# Antibody Fv variants against a stress responsive A/B barrel domain

The target is a bacterial stress responsive A/B barrel domain.

Target sequence: MKKLILILLVVMSSNYCANAQQKNQKEVLRHVVLFGWKEGTDPAVIDKIVTAFGELKNKIKVIKEYEYGINSSPENLNNGLSHCFTITFKNEADRDAYLIHPDHKAFVALLNPAPAKITVVDYWAFR

Starting Fv heavy chain (HC) and light chain (LC), each numbered sequentially: VH: QITLKESGPTLVKPTQTLTLTCTVSGFSLTSYDVHWIRQPPGKALEWLGVILGKGIVDYNAAFMSRLTITKDNSKNQVVLTMNNMDPVDTATYYCARIDPHTQRLAYWGQGTLVTVSS VL: DIQMTQSPSSLSASVGDRVTITCKASQDFLPPLAWYQQKPGKAPKLLIYDTSKLATGVPDRFSGSGYGTDFTFTISSLQPEDIATYFCQQSLIFQSTFGQGTKLEIK

Folding the sequences together gives this model.
Amino acid sequence: MKKLILILLVVMSSNYCANAQQKNQKEVLRHVVLFGWKEGTDPAVIDKIVTAFGELKNKIKVIKEYEYGINSSPENLNNGLSHCFTITFKNEADRDAYLIHPDHKAFVALLNPAPAKITVVDYWAFR
Amino acid sequence: QITLKESGPTLVKPTQTLTLTCTVSGFSLTSYDVHWIRQPPGKALEWLGVILGKGIVDYNAAFMSRLTITKDNSKNQVVLTMNNMDPVDTATYYCARIDPHTQRLAYWGQGTLVTVSS
Amino acid sequence: DIQMTQSPSSLSASVGDRVTITCKASQDFLPPLAWYQQKPGKAPKLLIYDTSKLATGVPDRFSGSGYGTDFTFTISSLQPEDIATYFCQQSLIFQSTFGQGTKLEIK
């Protein structure tokens, strides 16, 4: 009786696992932050903020990937947003843990005086 | 048909622990965050904290040492616990939820007045 | 920490008057401002989100505008049912911060 129930459960689990594996494309969550600065902002202030943002990768373990860049698009459609920061998380739970992390909160406090404009876009990305 | 309702004691003595329950209907606690906000009589609204759909909690730093927010998804209940109550904690307590369209707290409970006095 | 400063703290006006309330944010990178109405004994009601957008069912006599750190809420023609306290709201991450409110009375 007990051995037969165990065999049946193993067979059902194997079928369920096989179906799940066929959909195992790795999705990542992208957290994209764009900053725009007031005209005449001291470049040293910008550099301090960019450096501090990059340092979060070493302090906050849920950050899977980090990159940044400065807009080079010639289309003039960036709406004053010059700096783009892309953070990659495994999932939404890790993104939420990042958002409330003490080191992230300290970084946000550093943004005073702040960028003139901030835009944030989060999305699921397939690879 | 989205509703939130606060329940619990209306009178608490100083030093006691307050426990309030927010009972929700018309949405899943696994899909939406629930916020707690209070308003002392005649004063501004104060954000206390939030419990996320996935269960992560964030607190207002001014209250985090004595504040706990938990939930039971199957019972549609979010629980606020605040230790060491003081007469200055007398307030109307609300639970609230974001409207995804506006990204603002648009669904509020009716609120419950909690008075802290001897 | 985000701070929201409203002006004036109270206001008395006649039916039909144009009413203006201002809100100043401590930081200018913050998400777009919201405005709430609260009547005595009631929960707050959202009127304006994203600085200038009307919430569903809100009359078009209510409007909002602003940029940077300076925001304005306007009632174009005050009605008797508009007696309430009005306050602005900003958020950062999950935290909401509310202005101290402007109590509006009809003369």

All structures and outcomes are computed predictions without experimental confirmation.

## 1. HC D58F

For HC D58F, the model expects binding to fall sharply. In the template, here the starting Fv, this CDR-H2 aspartate forms a salt bridge with target K105 and rests against target I100. Phenylalanine cannot pair with the lysine, and the variant has no reliable pose.

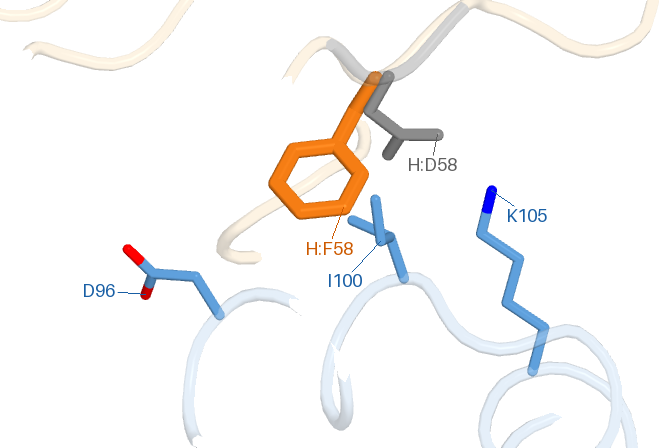
HC D58F laid onto the template's pose, with the old side chain gray, the new one orange and target D96, I100 and K105 blue. In every panel, a dashed line is a polar contact in that particular model; a bond that most other predictions lack is treated as absent in the text.

## 2. HC D58S

The HC D58S variant probably binds far worse than the template. Again, no dependable pose emerges. Since a small polar residue fares as poorly as a large aromatic one, the likely cause is the missing charge opposite target K105.

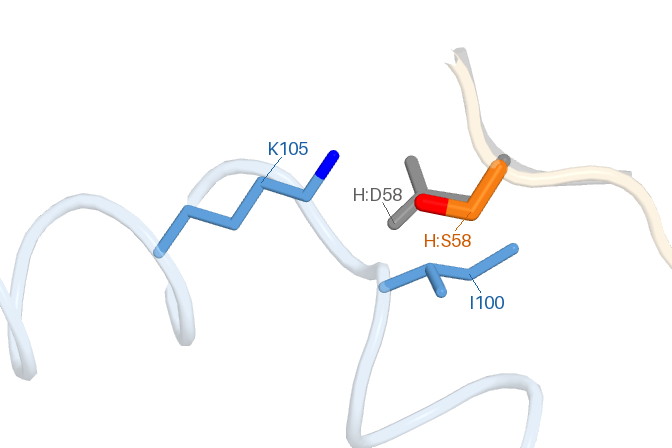
HC D58S laid onto the template's pose, with target I100 and K105.

## 3. HC V57Y

HC V57Y is predicted to lower affinity. This CDR-H2 valine only grazes target I100, yet the tyrosine variant cannot be placed with confidence. The contacts do not explain the loss, although the larger ring may disturb the loop.

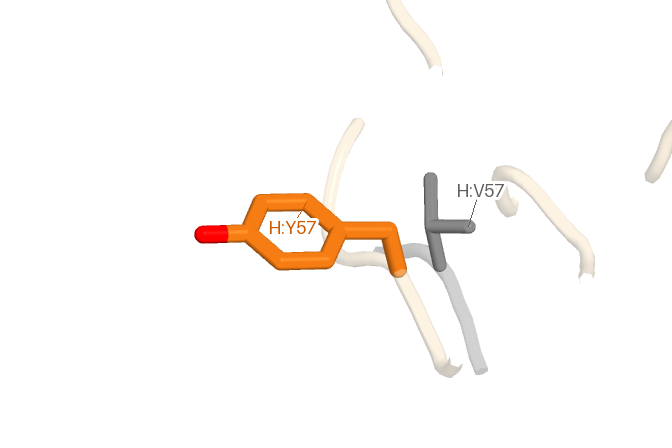
HC V57Y, with no target residue close enough to draw.

## 4. LC D28M

With LC D28M in place, the binder roughly matches the template in predicted binding. CDR-L1 loses its salt bridge to target K38, and methionine merely brushes target N112. The pose shifts and LC F29 gains contact with target P115, which may compensate. The mutation is not retained.

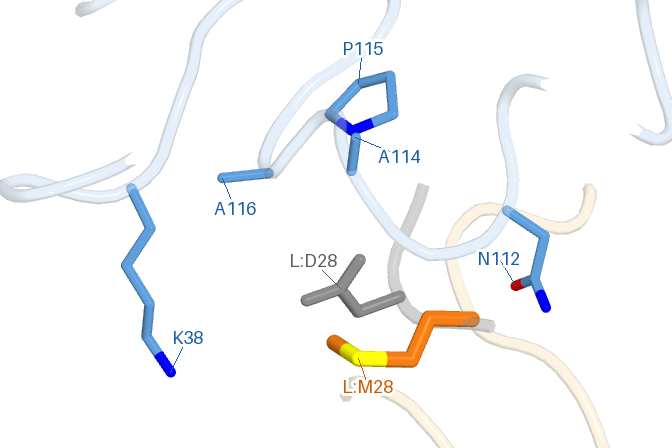
LC D28M with target K38, N112, A114 and P115.

## 5. LC F29E

For LC F29E, the model expects a steep drop in binding. The CDR-L1 phenylalanine lies against target L111, A114 and I118, whereas the glutamate variant has no credible pose. A carboxylate is probably costly beside this nonpolar patch. The template is unchanged.

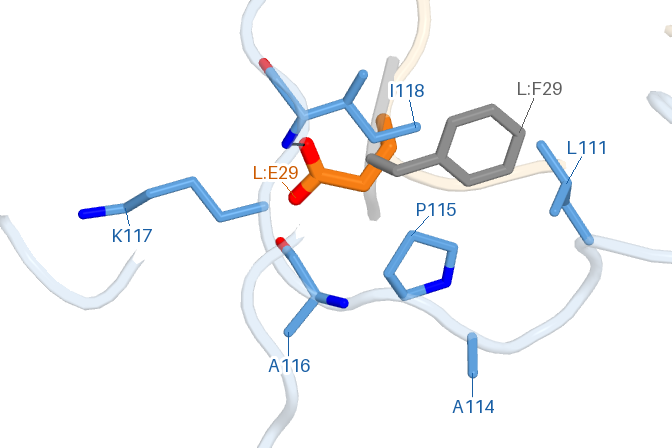
LC F29E with target L111, A114 and I118.

## 6. HC I56L/LC F94R

The HC I56L/LC F94R variant probably binds much more weakly. In the template, HC I56 in CDR-H2 covers target D96, A97 and I100, and LC F94 in CDR-L3 meets target L99 and I100. The variant's placement is uncertain. Arginine seems ill suited to this hydrophobic helix surface, but neither mutation is tested alone.

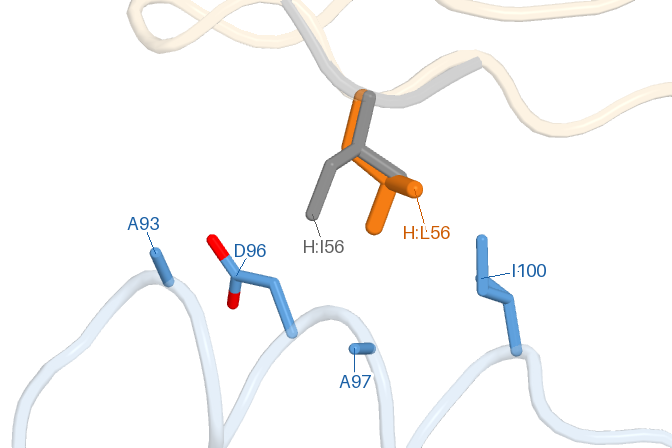
HC I56L laid onto the template's pose, with target A93, D96, A97 and I100.

## 7. LC F29T/I93L

LC F29T/I93L is predicted to enhance affinity and becomes the template. Threonine gives up the ring's contacts with target L111 and I118 and only skims target A114. In CDR-L3, leucine keeps the isoleucine's contact with target H104 and exchanges target L99 for K105 and V108.

Elsewhere, HC K54 now meets target E92, and LC L30 reaches target A114. Leucine's shape may suit the helix better, or threonine may make room for its neighbor; the contributions cannot be separated.

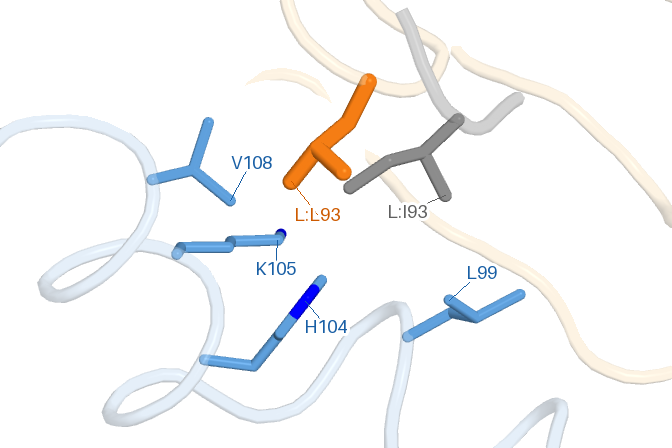
LC I93L with target L99, H104, K105 and V108.

## 8. HC K54T

With HC K54T in place, the binder is expected to outperform the template, and the mutation is carried forward. The CDR-H2 lysine forms a salt bridge with target E92. Threonine loses that pairing but stays against E92, while also touching target D96 and hydrogen bonding to it. A short hydroxyl side chain may anchor the loop more firmly than a flexible lysine.

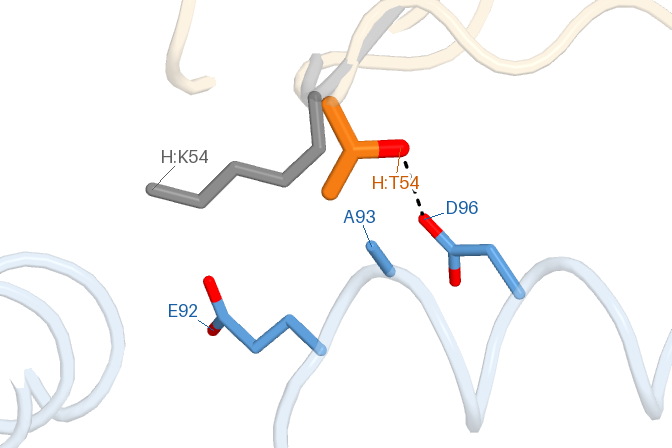
HC K54T with target E92, A93 and D96, the old binder laid onto the new pose.

## 9. HC I56N

For HC I56N, the model expects binding to fall. Isoleucine contacts target D96 and I100 in the current template, while asparagine keeps only D96. The polar amide is probably a poor replacement for hydrophobic packing against target I100, and the isoleucine stays.

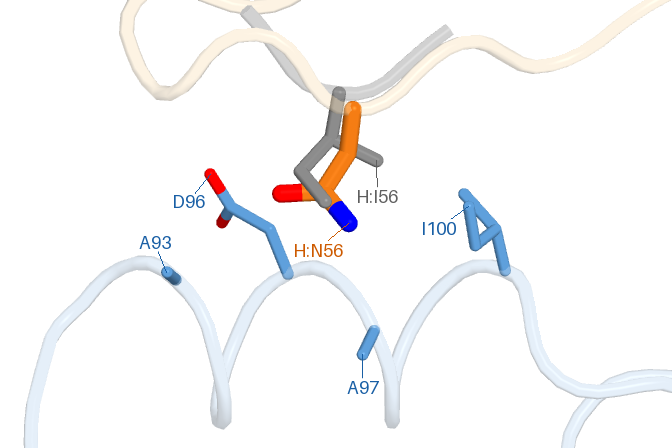
HC I56N with target A93, D96, A97 and I100.

## 10. LC L93V

The LC L93V variant probably binds about as well as the template. The shorter valine keeps target H104 and V108 but loses K105. The pose shifts, bringing HC I56 onto target A93 and LC L30 onto target P115, which may offset the loss. The template keeps leucine.

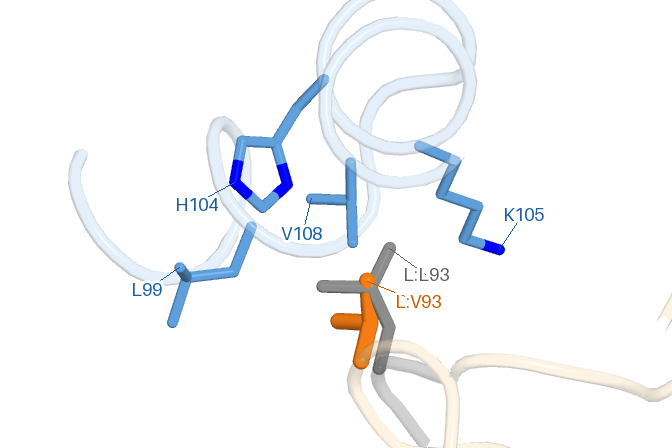
LC L93V with target L99, H104, K105 and V108.

## 11. HC L52R/LC L93G

HC L52R/LC L93G is predicted to lower affinity greatly. In the template, HC L52 in CDR-H2 leans on target D96, and LC L93 spans target H104, K105 and V108. The variant yields no trustworthy pose. Glycine removes a packing side chain and arginine may crowd its site, so either could be responsible.

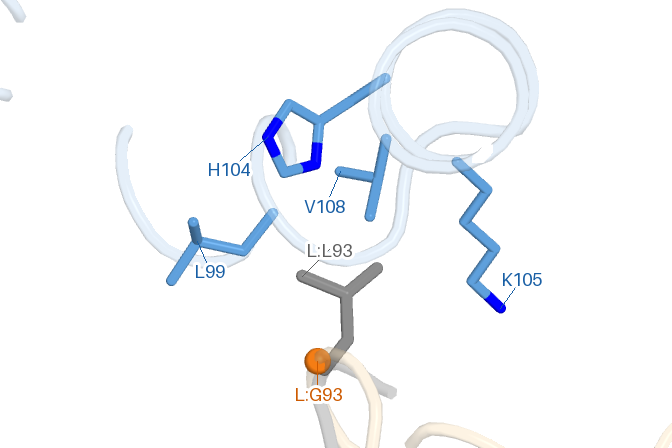
LC L93G laid onto the template's pose, with target H104, K105 and V108.

## 12. HC I56L/LC D28P

With HC I56L/LC D28P in place, predicted binding falls far below the template's. Leucine keeps target D96 and I100 and adds A97, although HC T54 loses its packing on target D96. In this template, LC D28 pairs with target K38, contacts target P113 and A114, and hydrogen bonds to the A114 backbone. Proline makes only a glancing contact with target N112.

Those losses may matter, as may proline's rigid backbone. However, LC D28M is tolerated in the starting Fv, where the aspartate is less engaged, and both variants containing HC I56L fare badly, so the cause remains open.

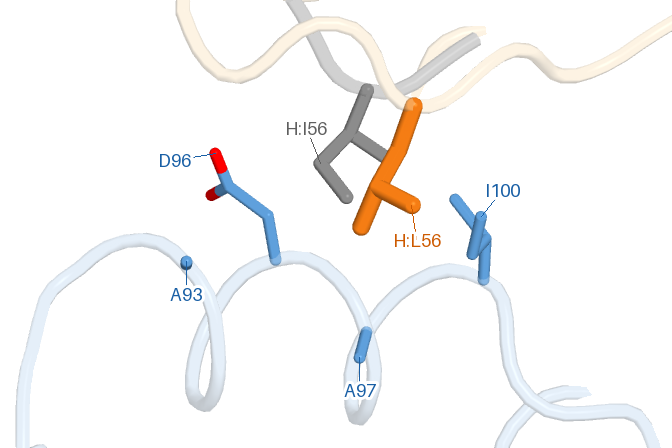
HC I56L with target A93, D96, A97 and I100.

## 13. LC L30F

For LC L30F, the model expects binding to rise, and the variant becomes the template. The CDR-L1 leucine touches target A114, K117 and I118, while phenylalanine keeps K117 and I118. No new partner accounts for the gain, but the flat ring may fit more closely against this strand.

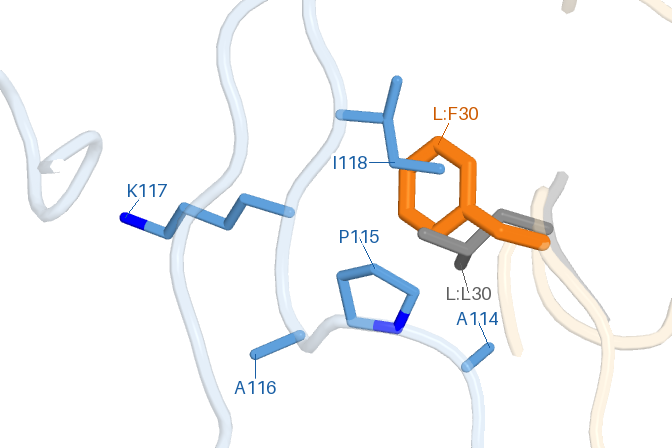
LC L30F with target A114, K117 and I118.

## 14. LC F30Y/L92P

The LC F30Y/L92P variant probably binds far worse and is not retained. Tyrosine preserves the contacts with target K117 and I118. In CDR-L3, leucine sits against target V108, whereas proline makes no consistent contact. Lost packing or a distorted loop is a plausible cause, though a penalty from the tyrosine hydroxyl cannot be excluded.

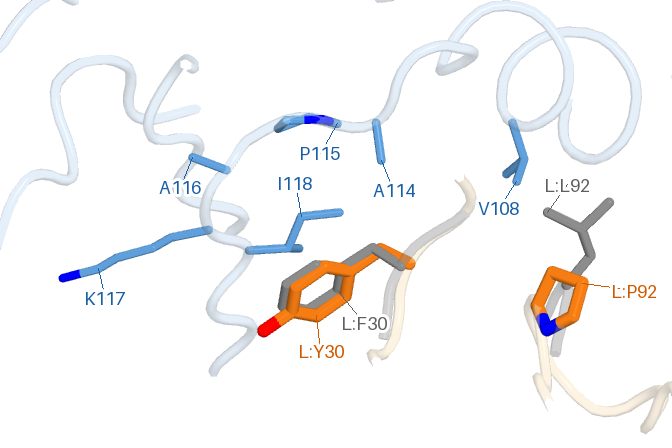
LC F30Y/L92P with target V108, K117 and I118.

## Final design and target preferences

The best design carries HC K54T and LC F29T/L30F/I93L. Its interface is modelled with confidence, and its predicted binding is far better than that of the starting Fv.

Final sequence: VH: QITLKESGPTLVKPTQTLTLTCTVSGFSLTSYDVHWIRQPPGKALEWLGVILGTGIVDYNAAFMSRLTITKDNSKNQVVLTMNNMDPVDTATYYCARIDPHTQRLAYWGQGTLVTVSS VL: DIQMTQSPSSLSASVGDRVTITCKASQDTFPPLAWYQQKPGKAPKLLIYDTSKLATGVPDRFSGSGYGTDFTFTISSLQPEDIATYFCQQSLLFQSTFGQGTKLEIK

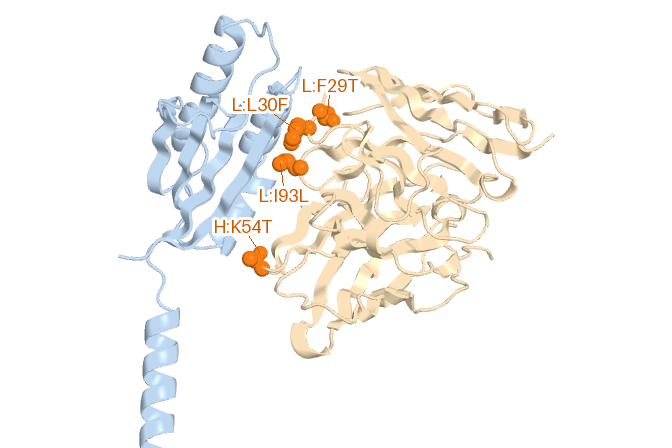
The final complex, with the target pale blue, the binder pale orange and side chains that differ from the start as orange spheres.

Along the target helices, the predictions favor hydrophobic packing flanked by polar anchors: aspartate at HC 58 for target K105, and threonine at HC 54 for target D96. HC L52 also rests on target D96, while HC I56 and LC F94 converge on target I100. LC L92 and L93 cover target V108, with valine an acceptable alternative at LC 93.

At the target's loop and strand, the predictions favor phenylalanine at LC 30 against target K117 and I118. LC D28 and framework residue LC Y67 engage target K38, although that salt bridge appears dispensable in the starting Fv. LC 29 can be small and neutral, at least alongside LC L93.

The predictions disfavor removing the charge at HC 58, or placing tyrosine at HC 57, asparagine at HC 56 or glutamate at LC 29. Proline at LC 28 or 92, glycine at LC 93, arginine at HC 52 or LC 94, and leucine at HC 56 also warrant caution, though the evidence against them comes only from paired mutations.